# A nanobody on holo-[acyl-carrier-protein] synthase

Target, holo-[acyl-carrier-protein] synthase from Deltaproteobacteria bacterium ADurb.BinA179: MIIGVGIDIVDAGRISALLNKHGERFQQRVFTREEILYCRRMRDPSLHFSARFAAKEAAAKALGTGFSKGIRFIDIEVSHTGGTPKILFHNRARRIADDLGVSTAHVSISHEHLMAVAIVILEKIP

Binder, the starting nanobody: QVQLVESGGGLVQAEGSLRLSCLVSGDAFDYGTLGWYRQAPGKQREFVARIWFSGSAEYADSVRGRFTISKDNSKKTLYLQMGSLQPEDTAVYYCRLFVDGPYWGQGTQVTVSS

Structure prediction before any mutation:
Amino acid sequence: MIIGVGIDIVDAGRISALLNKHGERFQQRVFTREEILYCRRMRDPSLHFSARFAAKEAAAKALGTGFSKGIRFIDIEVSHTGGTPKILFHNRARRIADDLGVSTAHVSISHEHLMAVAIVILEKIP
Amino acid sequence: QVQLVESGGGLVQAEGSLRLSCLVSGDAFDYGTLGWYRQAPGKQREFVARIWFSGSAEYADSVRGRFTISKDNSKKTLYLQMGSLQPEDTAVYYCRLFVDGPYWGQGTQVTVSS
Repeated sequence: MIIGVGIDIVDAGRISALLNKHGERFQQRVFTREEILYCRRMRDPSLHFSARFAAKEAAAKALGTGFSKGIRFIDIEVSHTGGTPKILFHNRARRIADDLGVSTAHVSISHEHLMAVAIVILEKIP
Repeated sequence: QVQLVESGGGLVQAEGSLRLSCLVSGDAFDYGTLGWYRQAPGKQREFVARIWFSGSAEYADSVRGRFTISKDNSKKTLYLQMGSLQPEDTAVYYCRLFVDGPYWGQGTQVTVSS
């Protein structure tokens, strides 16, 4: 049973501008250490940061809370362990997902030119 | 450090309009989630409107079609255009920025007379 769906689209040029203007402070407030390490290894880091930003907003929409009830950007992590993107909920986001009965969080990411799009689907399996 | 300063509240007649402003200091304006909340006397603070990074907006059902949230990135200012105001819209309105925690303004009073 699908209990939440969120979609978000992000202009990578805007993310690139934030990276240049605010540097480490932007990264540390929005992304986990593992996300920063992964993105910085990529050929085009700003595109990978953009994808994660979109996925975090999409996940917050899917939870139905936005970034409220104590959910921070870093409490929603995009992992690439195993070659496909996965959503990890931490701290308050994990507790809210558990309370909703989320058994699986699906994420799909696509980018073209200067745009990144992410969709998150939250599923409860009876 | 993040500071949020609301302005534009006041006394208005029913069916009137007001425009609230929130000036935000700090870099988190550029990437945080911005919104408006309100608290009427004796009630809990409730969600009014939110604007995402993309510029897309979400509204509480009670204000949909009457209120419009927007922002001006160059002025680091969040707006709430309130139309068709009714006495039940009377509340203290709070500006909110969220990224690594909630940041709130001091609030601005909106009073709608019948």

## The site

This enzyme attaches the phosphopantetheine arm to acyl carrier proteins. Everything that follows, poses and verdicts on binding alike, was calculated; none of it was measured at the bench. Binder numbers simply count along the chain shown, not an antibody scheme.

The modelled site had three parts. Target helices supplied a greasy patch (L18, F26, V30, F53) ringed by basic residues (R14, K21, R25, R29). E57 and K61 formed a charged edge, and the loop from G64 to R72 ran alongside. The binder's Y31 sat in the greasy patch, with its D27, D30 and D100 facing the basic residues. Its W52 and F53 covered the middle, and its F98 lay on the loop. Each swap below was made on the template, meaning the best design so far.

## CDR1 at the R29 helix

The first mutant was Y31A. In the template, Y31 packed against the target's L18, H22, F26, R29, V30 and F53, and also hydrogen-bonded to R29. The swap was computed to be strongly unfavorable, so the template stood. The model found no reliable placement for A31. A likely reason is size: a methyl group cannot fill the space of a tyrosine ring.

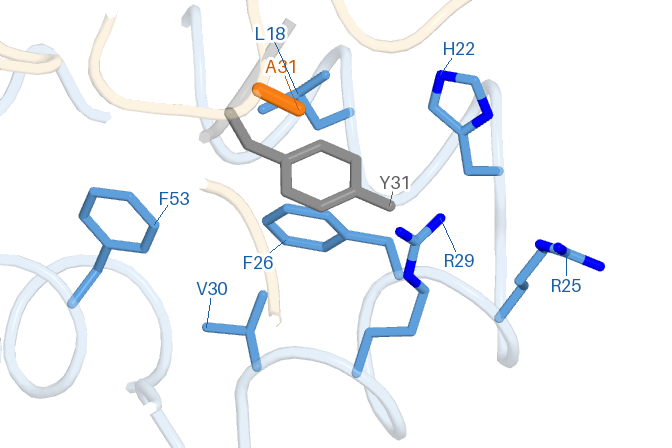
Close-up of Y31A, with the old side chain in gray, the new one in orange and the target's L18, H22, R25, F26, R29, V30 and F53 in blue. Each close-up shows one of several predicted models, with close polar atoms joined by dashes; the text counts only contacts that most of the models share.

## Between F67 and K61

The next mutant paired T33I with W52F. T33 had only grazed the target's F67 and F73, while W52 packed on E57, A60, K61, G66 and F67. Together the swaps were computed to be favorable, and both entered the template. I33 now packed on F67 and F73, perhaps because a greasy side chain suits two phenylalanines. F52 kept only E57 and K61. Nearby, the binder's S54 gained a hydrogen bond to D8 and its S56 one to K61, while R96 lost its bond to the backbone of F67. The pair was not separated, so neither swap earns the credit.

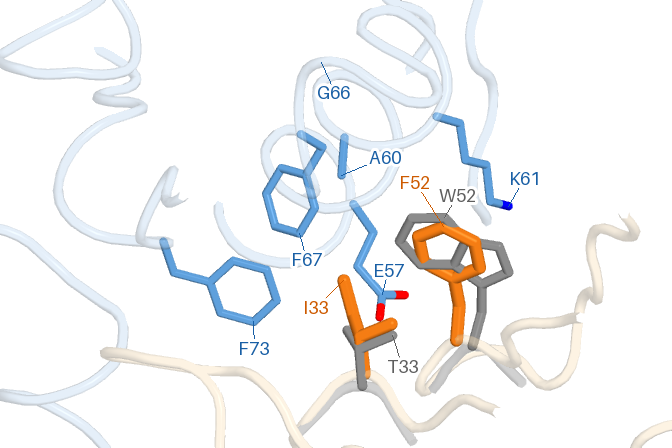
Close-up of W52F and T33I, with the target's E57, A60, K61, G66, F67 and F73.

Then came S56N, at the residue whose side chain had just picked up K61. This mutant was computed to be strongly unfavorable, and S56 stayed. N56 held no steady contact with the target. Y31 also lost its hydrogen bond to R29, and I33 its packing on F73. Asparagine is polar too, so polarity alone does not explain the result; its extra bulk may have fitted poorly.

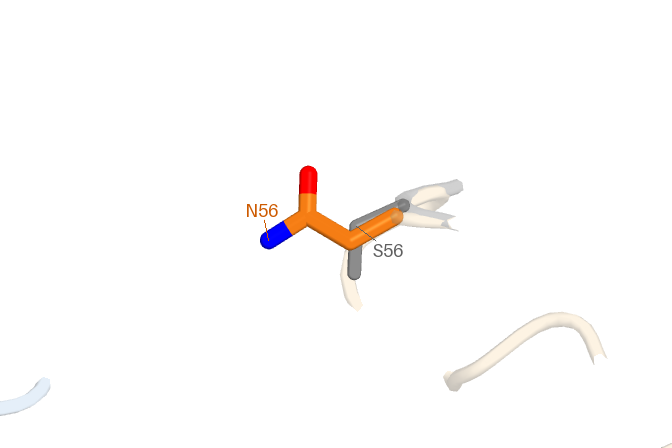
Close-up of S56N, with the old binder laid onto the new pose and no target residue close enough to be drawn.

A triple mutant followed: Y31L, F52M and V99L. Y31 still filled the helix patch, F52 lay on E57 and K61, and V99 packed on R29 while its backbone bonded to that of F73. The verdict was again strongly unfavorable, and the template did not change. None of the three new residues could be placed with confidence. The loss of two aromatic rings may have contributed, but the swaps were never tested apart.

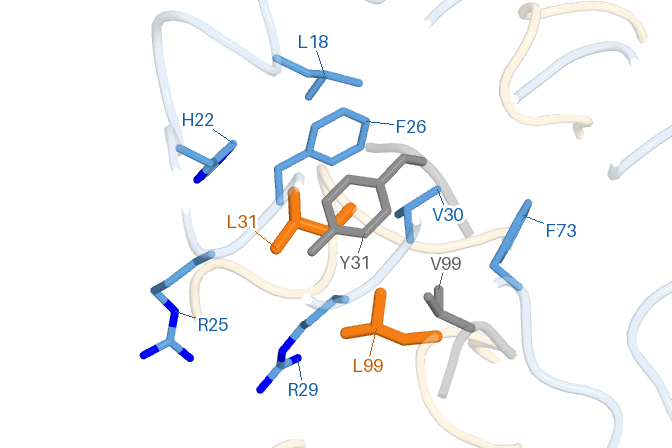
Close-up of Y31L and V99L, with the target's L18, H22, R25, F26, R29, V30 and F73.

## The loop under CDR3

F98N changed the ring that packed on the target's F67. This one was computed to be close to neutral, and the template was kept. N98 hydrogen-bonded to the backbone of F67 and I71, and the binder's R50 picked up the backbone of T65, while R96 let go of the backbone of S68. New polar contacts may roughly have paid for the lost aromatic packing.

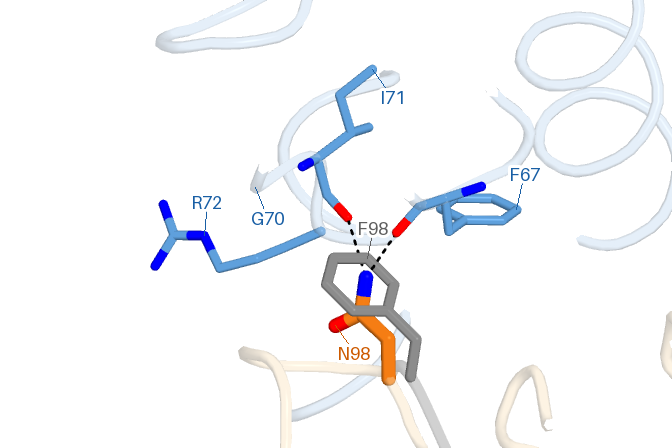
Close-up of F98N, with the target's F67, G70, I71 and R72.

## CDR1 again, at R25 and R29

Y31H returned to the helix patch, where Y31 had the same packing and the same bond to R29 as before. Histidine offers a ring and polar atoms, yet the swap was computed to be strongly unfavorable and was dropped. No dependable pose emerged for H31. Its ring is smaller and more polar than tyrosine's, which may suit this greasy patch less well.

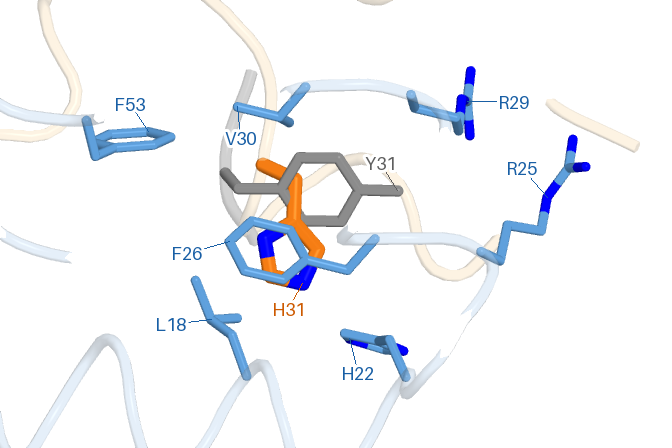
Close-up of Y31H, with the variant laid onto the earlier design's pose and the target's L18, H22, R25, F26, R29, V30 and F53.

The next mutant joined D27Q to Y31V. D27 packed on H22 and made salt bridges with R25 and R29; Y31 was as before. The pair was computed to be strongly unfavorable, and the template carried on. Neither new side chain was placed reliably. Glutamine has no charge to offer the two arginines, which may have hurt, though the share of each swap is unknown.

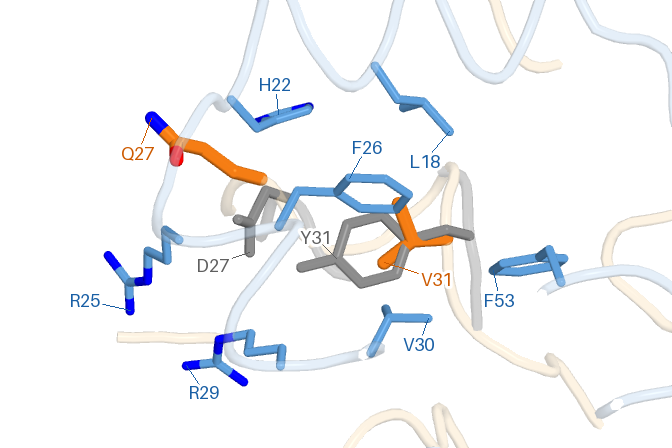
Close-up of Y31V and D27Q, with the target's L18, H22, R25, F26, R29, V30 and F53.

## Along CDR2

A57T changed a binder residue with no steady contact to the target. It was computed to be favorable, and T57 joined the template. T57 made no steady contact either, so the contacts do not explain the gain.

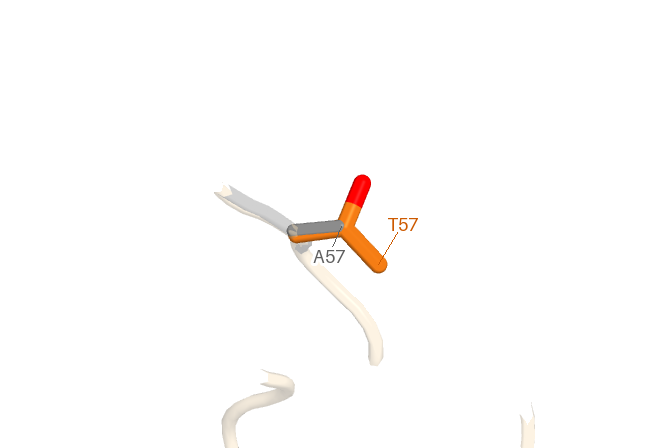
Close-up of A57T, with no target residue close enough to be drawn.

Next, F52V was combined with S54H. F52 packed on E57 and K61. S54 hydrogen-bonded to D8 through its side chain and to E57 through its backbone. As a pair, the swaps were computed to be strongly unfavorable, leaving the template alone. H54 kept D8 and added packing on V10, F53 and E57, but V52 touched only the target's F53. Valine may simply be too small to cover E57 and K61.

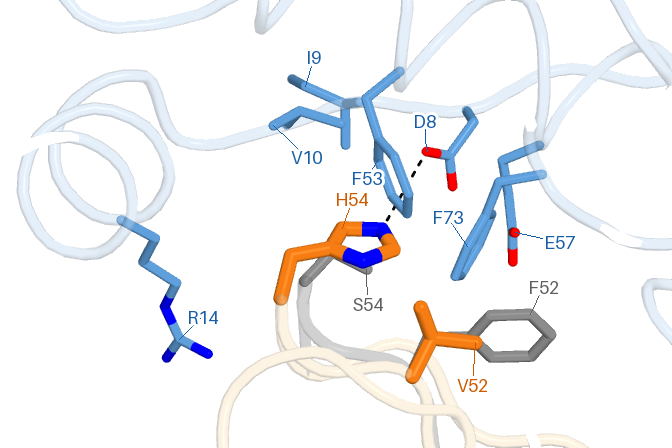
Close-up of S54H and F52V, with the old binder laid onto the new pose and the target's D8, I9, V10, R14, F53, E57 and F73.

E58Y replaced an acidic residue that came only loosely near the target's K61. The swap was computed to be unfavorable, though not drastically so, and E58 remained. Y58 did pack on K61, but R50 lost its bond to the backbone of A60, and the binder's F53 lost its packing on V10. Giving up a negative charge near a lysine may also have cost something.

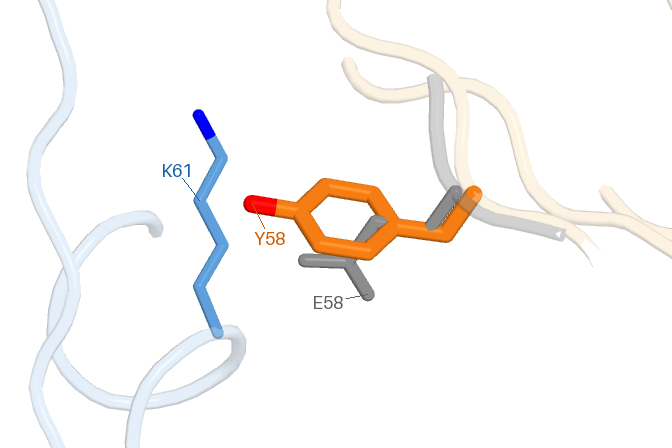
Close-up of E58Y, with the target's K61.

Another triple mutant brought I33M, F52Y and Y103F. I33 packed on F67 and F73, F52 on E57 and K61, and Y103 hydrogen-bonded to R29. The set was computed to be favorable, and all three swaps were carried forward. M33 kept F67 only, and F103 hardly met R29. Y52 held E57 and K61 and added G66, while R50 shifted its bond from the backbone of A60 to that of T65. Tyrosine keeps the ring and adds a polar group beside charged residues, which may have helped; the three effects remain tangled.

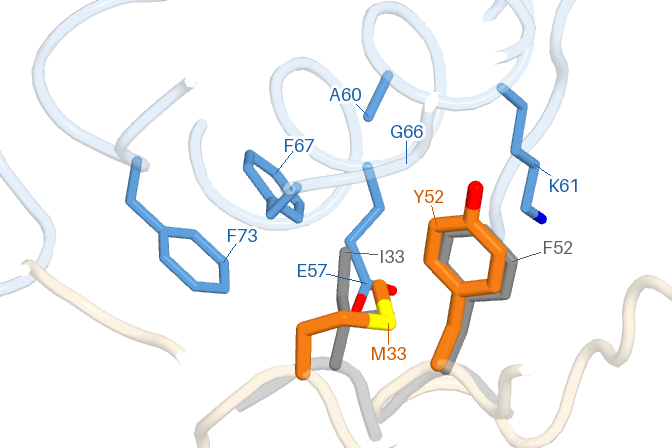
Close-up of F52Y and I33M, with the target's E57, A60, K61, G66, F67 and F73.

S54Y then tested position 54 alone, where S54 still bonded to D8 and, through its backbone, to E57. The mutant was computed to be strongly unfavorable, so S54 was retained. Y54 packed on I9, D11 and M115 instead, and both hydrogen bonds were gone. A large ring probably does not fit where a small serine sat.

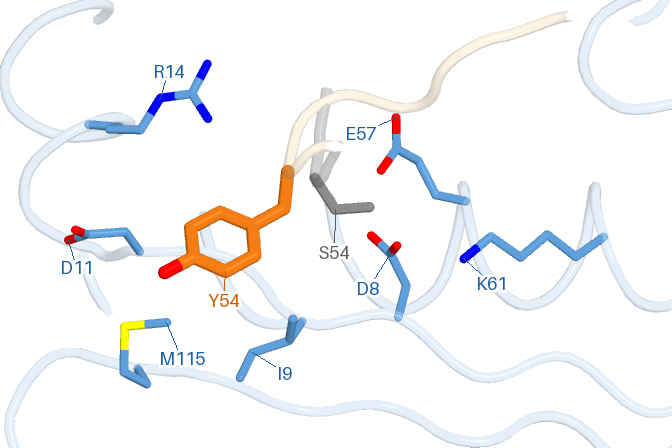
Close-up of S54Y, with the target's D8, I9, D11, R14, E57, K61 and M115.

## CDR2 and CDR3 together

F53V and F98D came as a pair. The binder's F53 packed on V10, R14, I15, L18 and the target's own F53, with backbone hydrogen bonds to R14 and E57. F98 packed on F67, G70, I71 and R72. The result was computed to be about neutral, and the template stayed. V53 kept R14, F53 and the backbone bond to E57, while D98 kept only F67. Valine is still hydrophobic, which may have limited the damage.

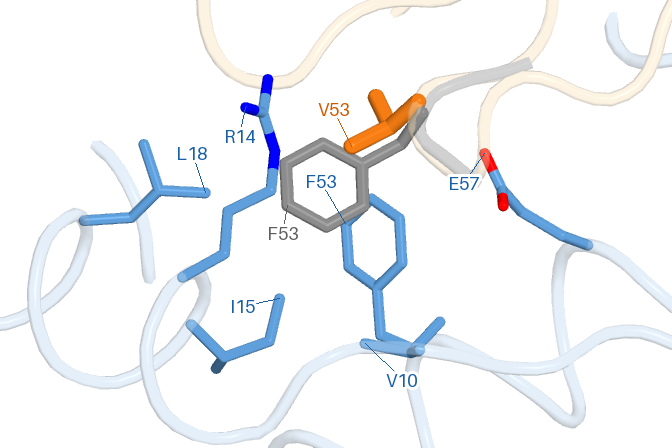
Close-up of F53V, with the target's V10, R14, I15, L18, F53 and E57.

Y52W put an indole where Y52 packed on E57, K61 and G66. Alone, it was computed to be strongly unfavorable, and Y52 was kept. W52 actually packed on more of the target, adding A60 and F67. Meanwhile R50 lost T65 and G66, and S54 lost D8. The bulkier ring may have crowded its neighbors out of place.

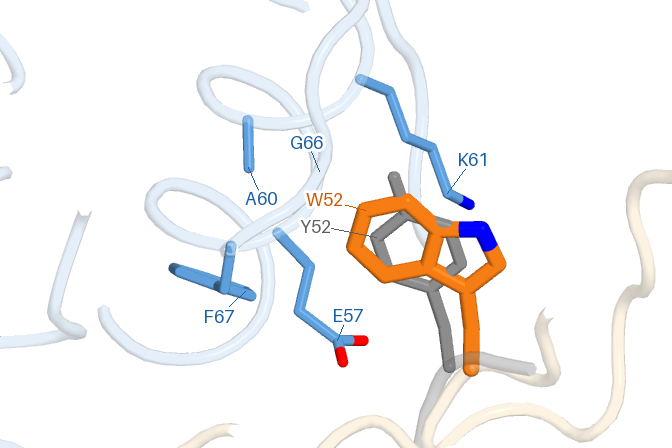
Close-up of Y52W, with the target's E57, A60, K61, G66 and F67.

F53R was paired with F98L, at the same two positions and with the same starting contacts as in the F53V pair. Together they were computed to be strongly unfavorable, and neither was adopted. No trustworthy pose was found for either residue. An arginine beside the target's R14 sets like charges close together, a plausible cost, but F98L was not tested on its own.

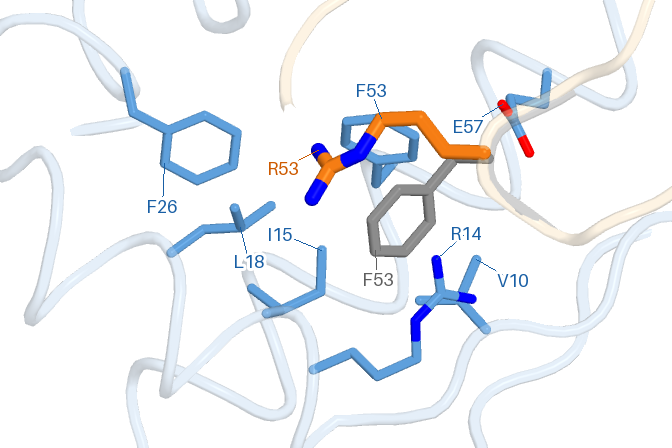
Close-up of F53R, with the variant laid onto the earlier design's pose and the target's V10, R14, I15, L18, F26, F53 and E57.

D100Y changed the aspartate that formed a salt bridge with R29. It was computed to be strongly unfavorable, and D100 stayed. Y100 had no reliable pose. The swap removed a negative charge facing an arginine, the likeliest reason for the loss.

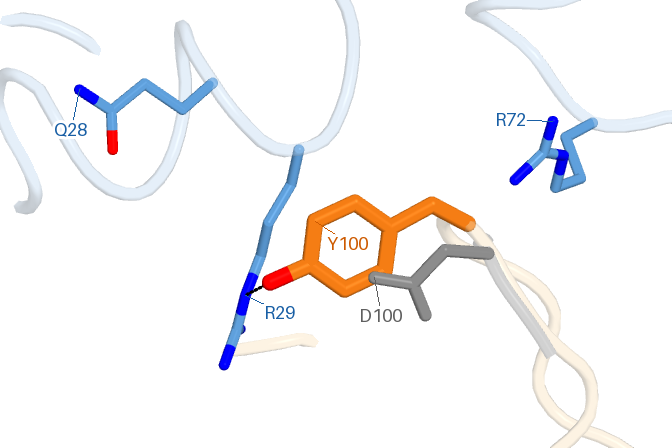
Close-up of D100Y, with the target's Q28, R29 and R72.

The best design overall was therefore the template left by I33M, F52Y and Y103F. It differs from the start by T33M, W52Y, A57T and Y103F, and was computed to be strongly favorable against it.

Final binder: QVQLVESGGGLVQAEGSLRLSCLVSGDAFDYGMLGWYRQAPGKQREFVARIYFSGSTEYADSVRGRFTISKDNSKKTLYLQMGSLQPEDTAVYYCRLFVDGPFWGQGTQVTVSS

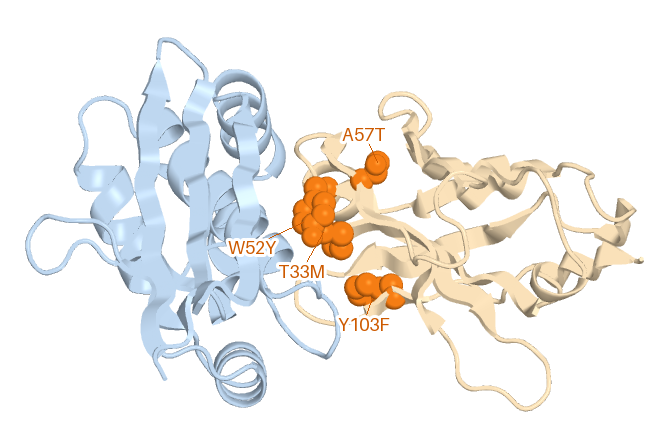
The whole final complex, with the target in pale blue, the binder in pale orange and the side chains that differ from the start as orange spheres.

## What this target wants from a binder

The predictions favor a tyrosine at binder position 31, in the patch between L18 and F53 and bonded to R29. Alanine and histidine failed there alone, as did leucine and valine in combinations. They also favor acids facing the basic residues: D100 was tested alone, D27 only alongside a change at Y31, and D30, near K21, not at all.

At position 52, a mid-sized ring over E57 and K61 looks best. Tryptophan was predicted to be worse than tyrosine, and the mutants with methionine or valine also did poorly, though other swaps came with them. Small serines are favored at 54, near D8, and at 56, near K61. Position 33 appears to suit a hydrophobic side chain against F67, on evidence from combined swaps only.

Position 53 calls for a hydrophobic residue, and arginine is best avoided beside R14, again with the caveat of paired changes. Position 98 looks more forgiving, since asparagine cost little. T57 is worth keeping, even though its contacts do not say why.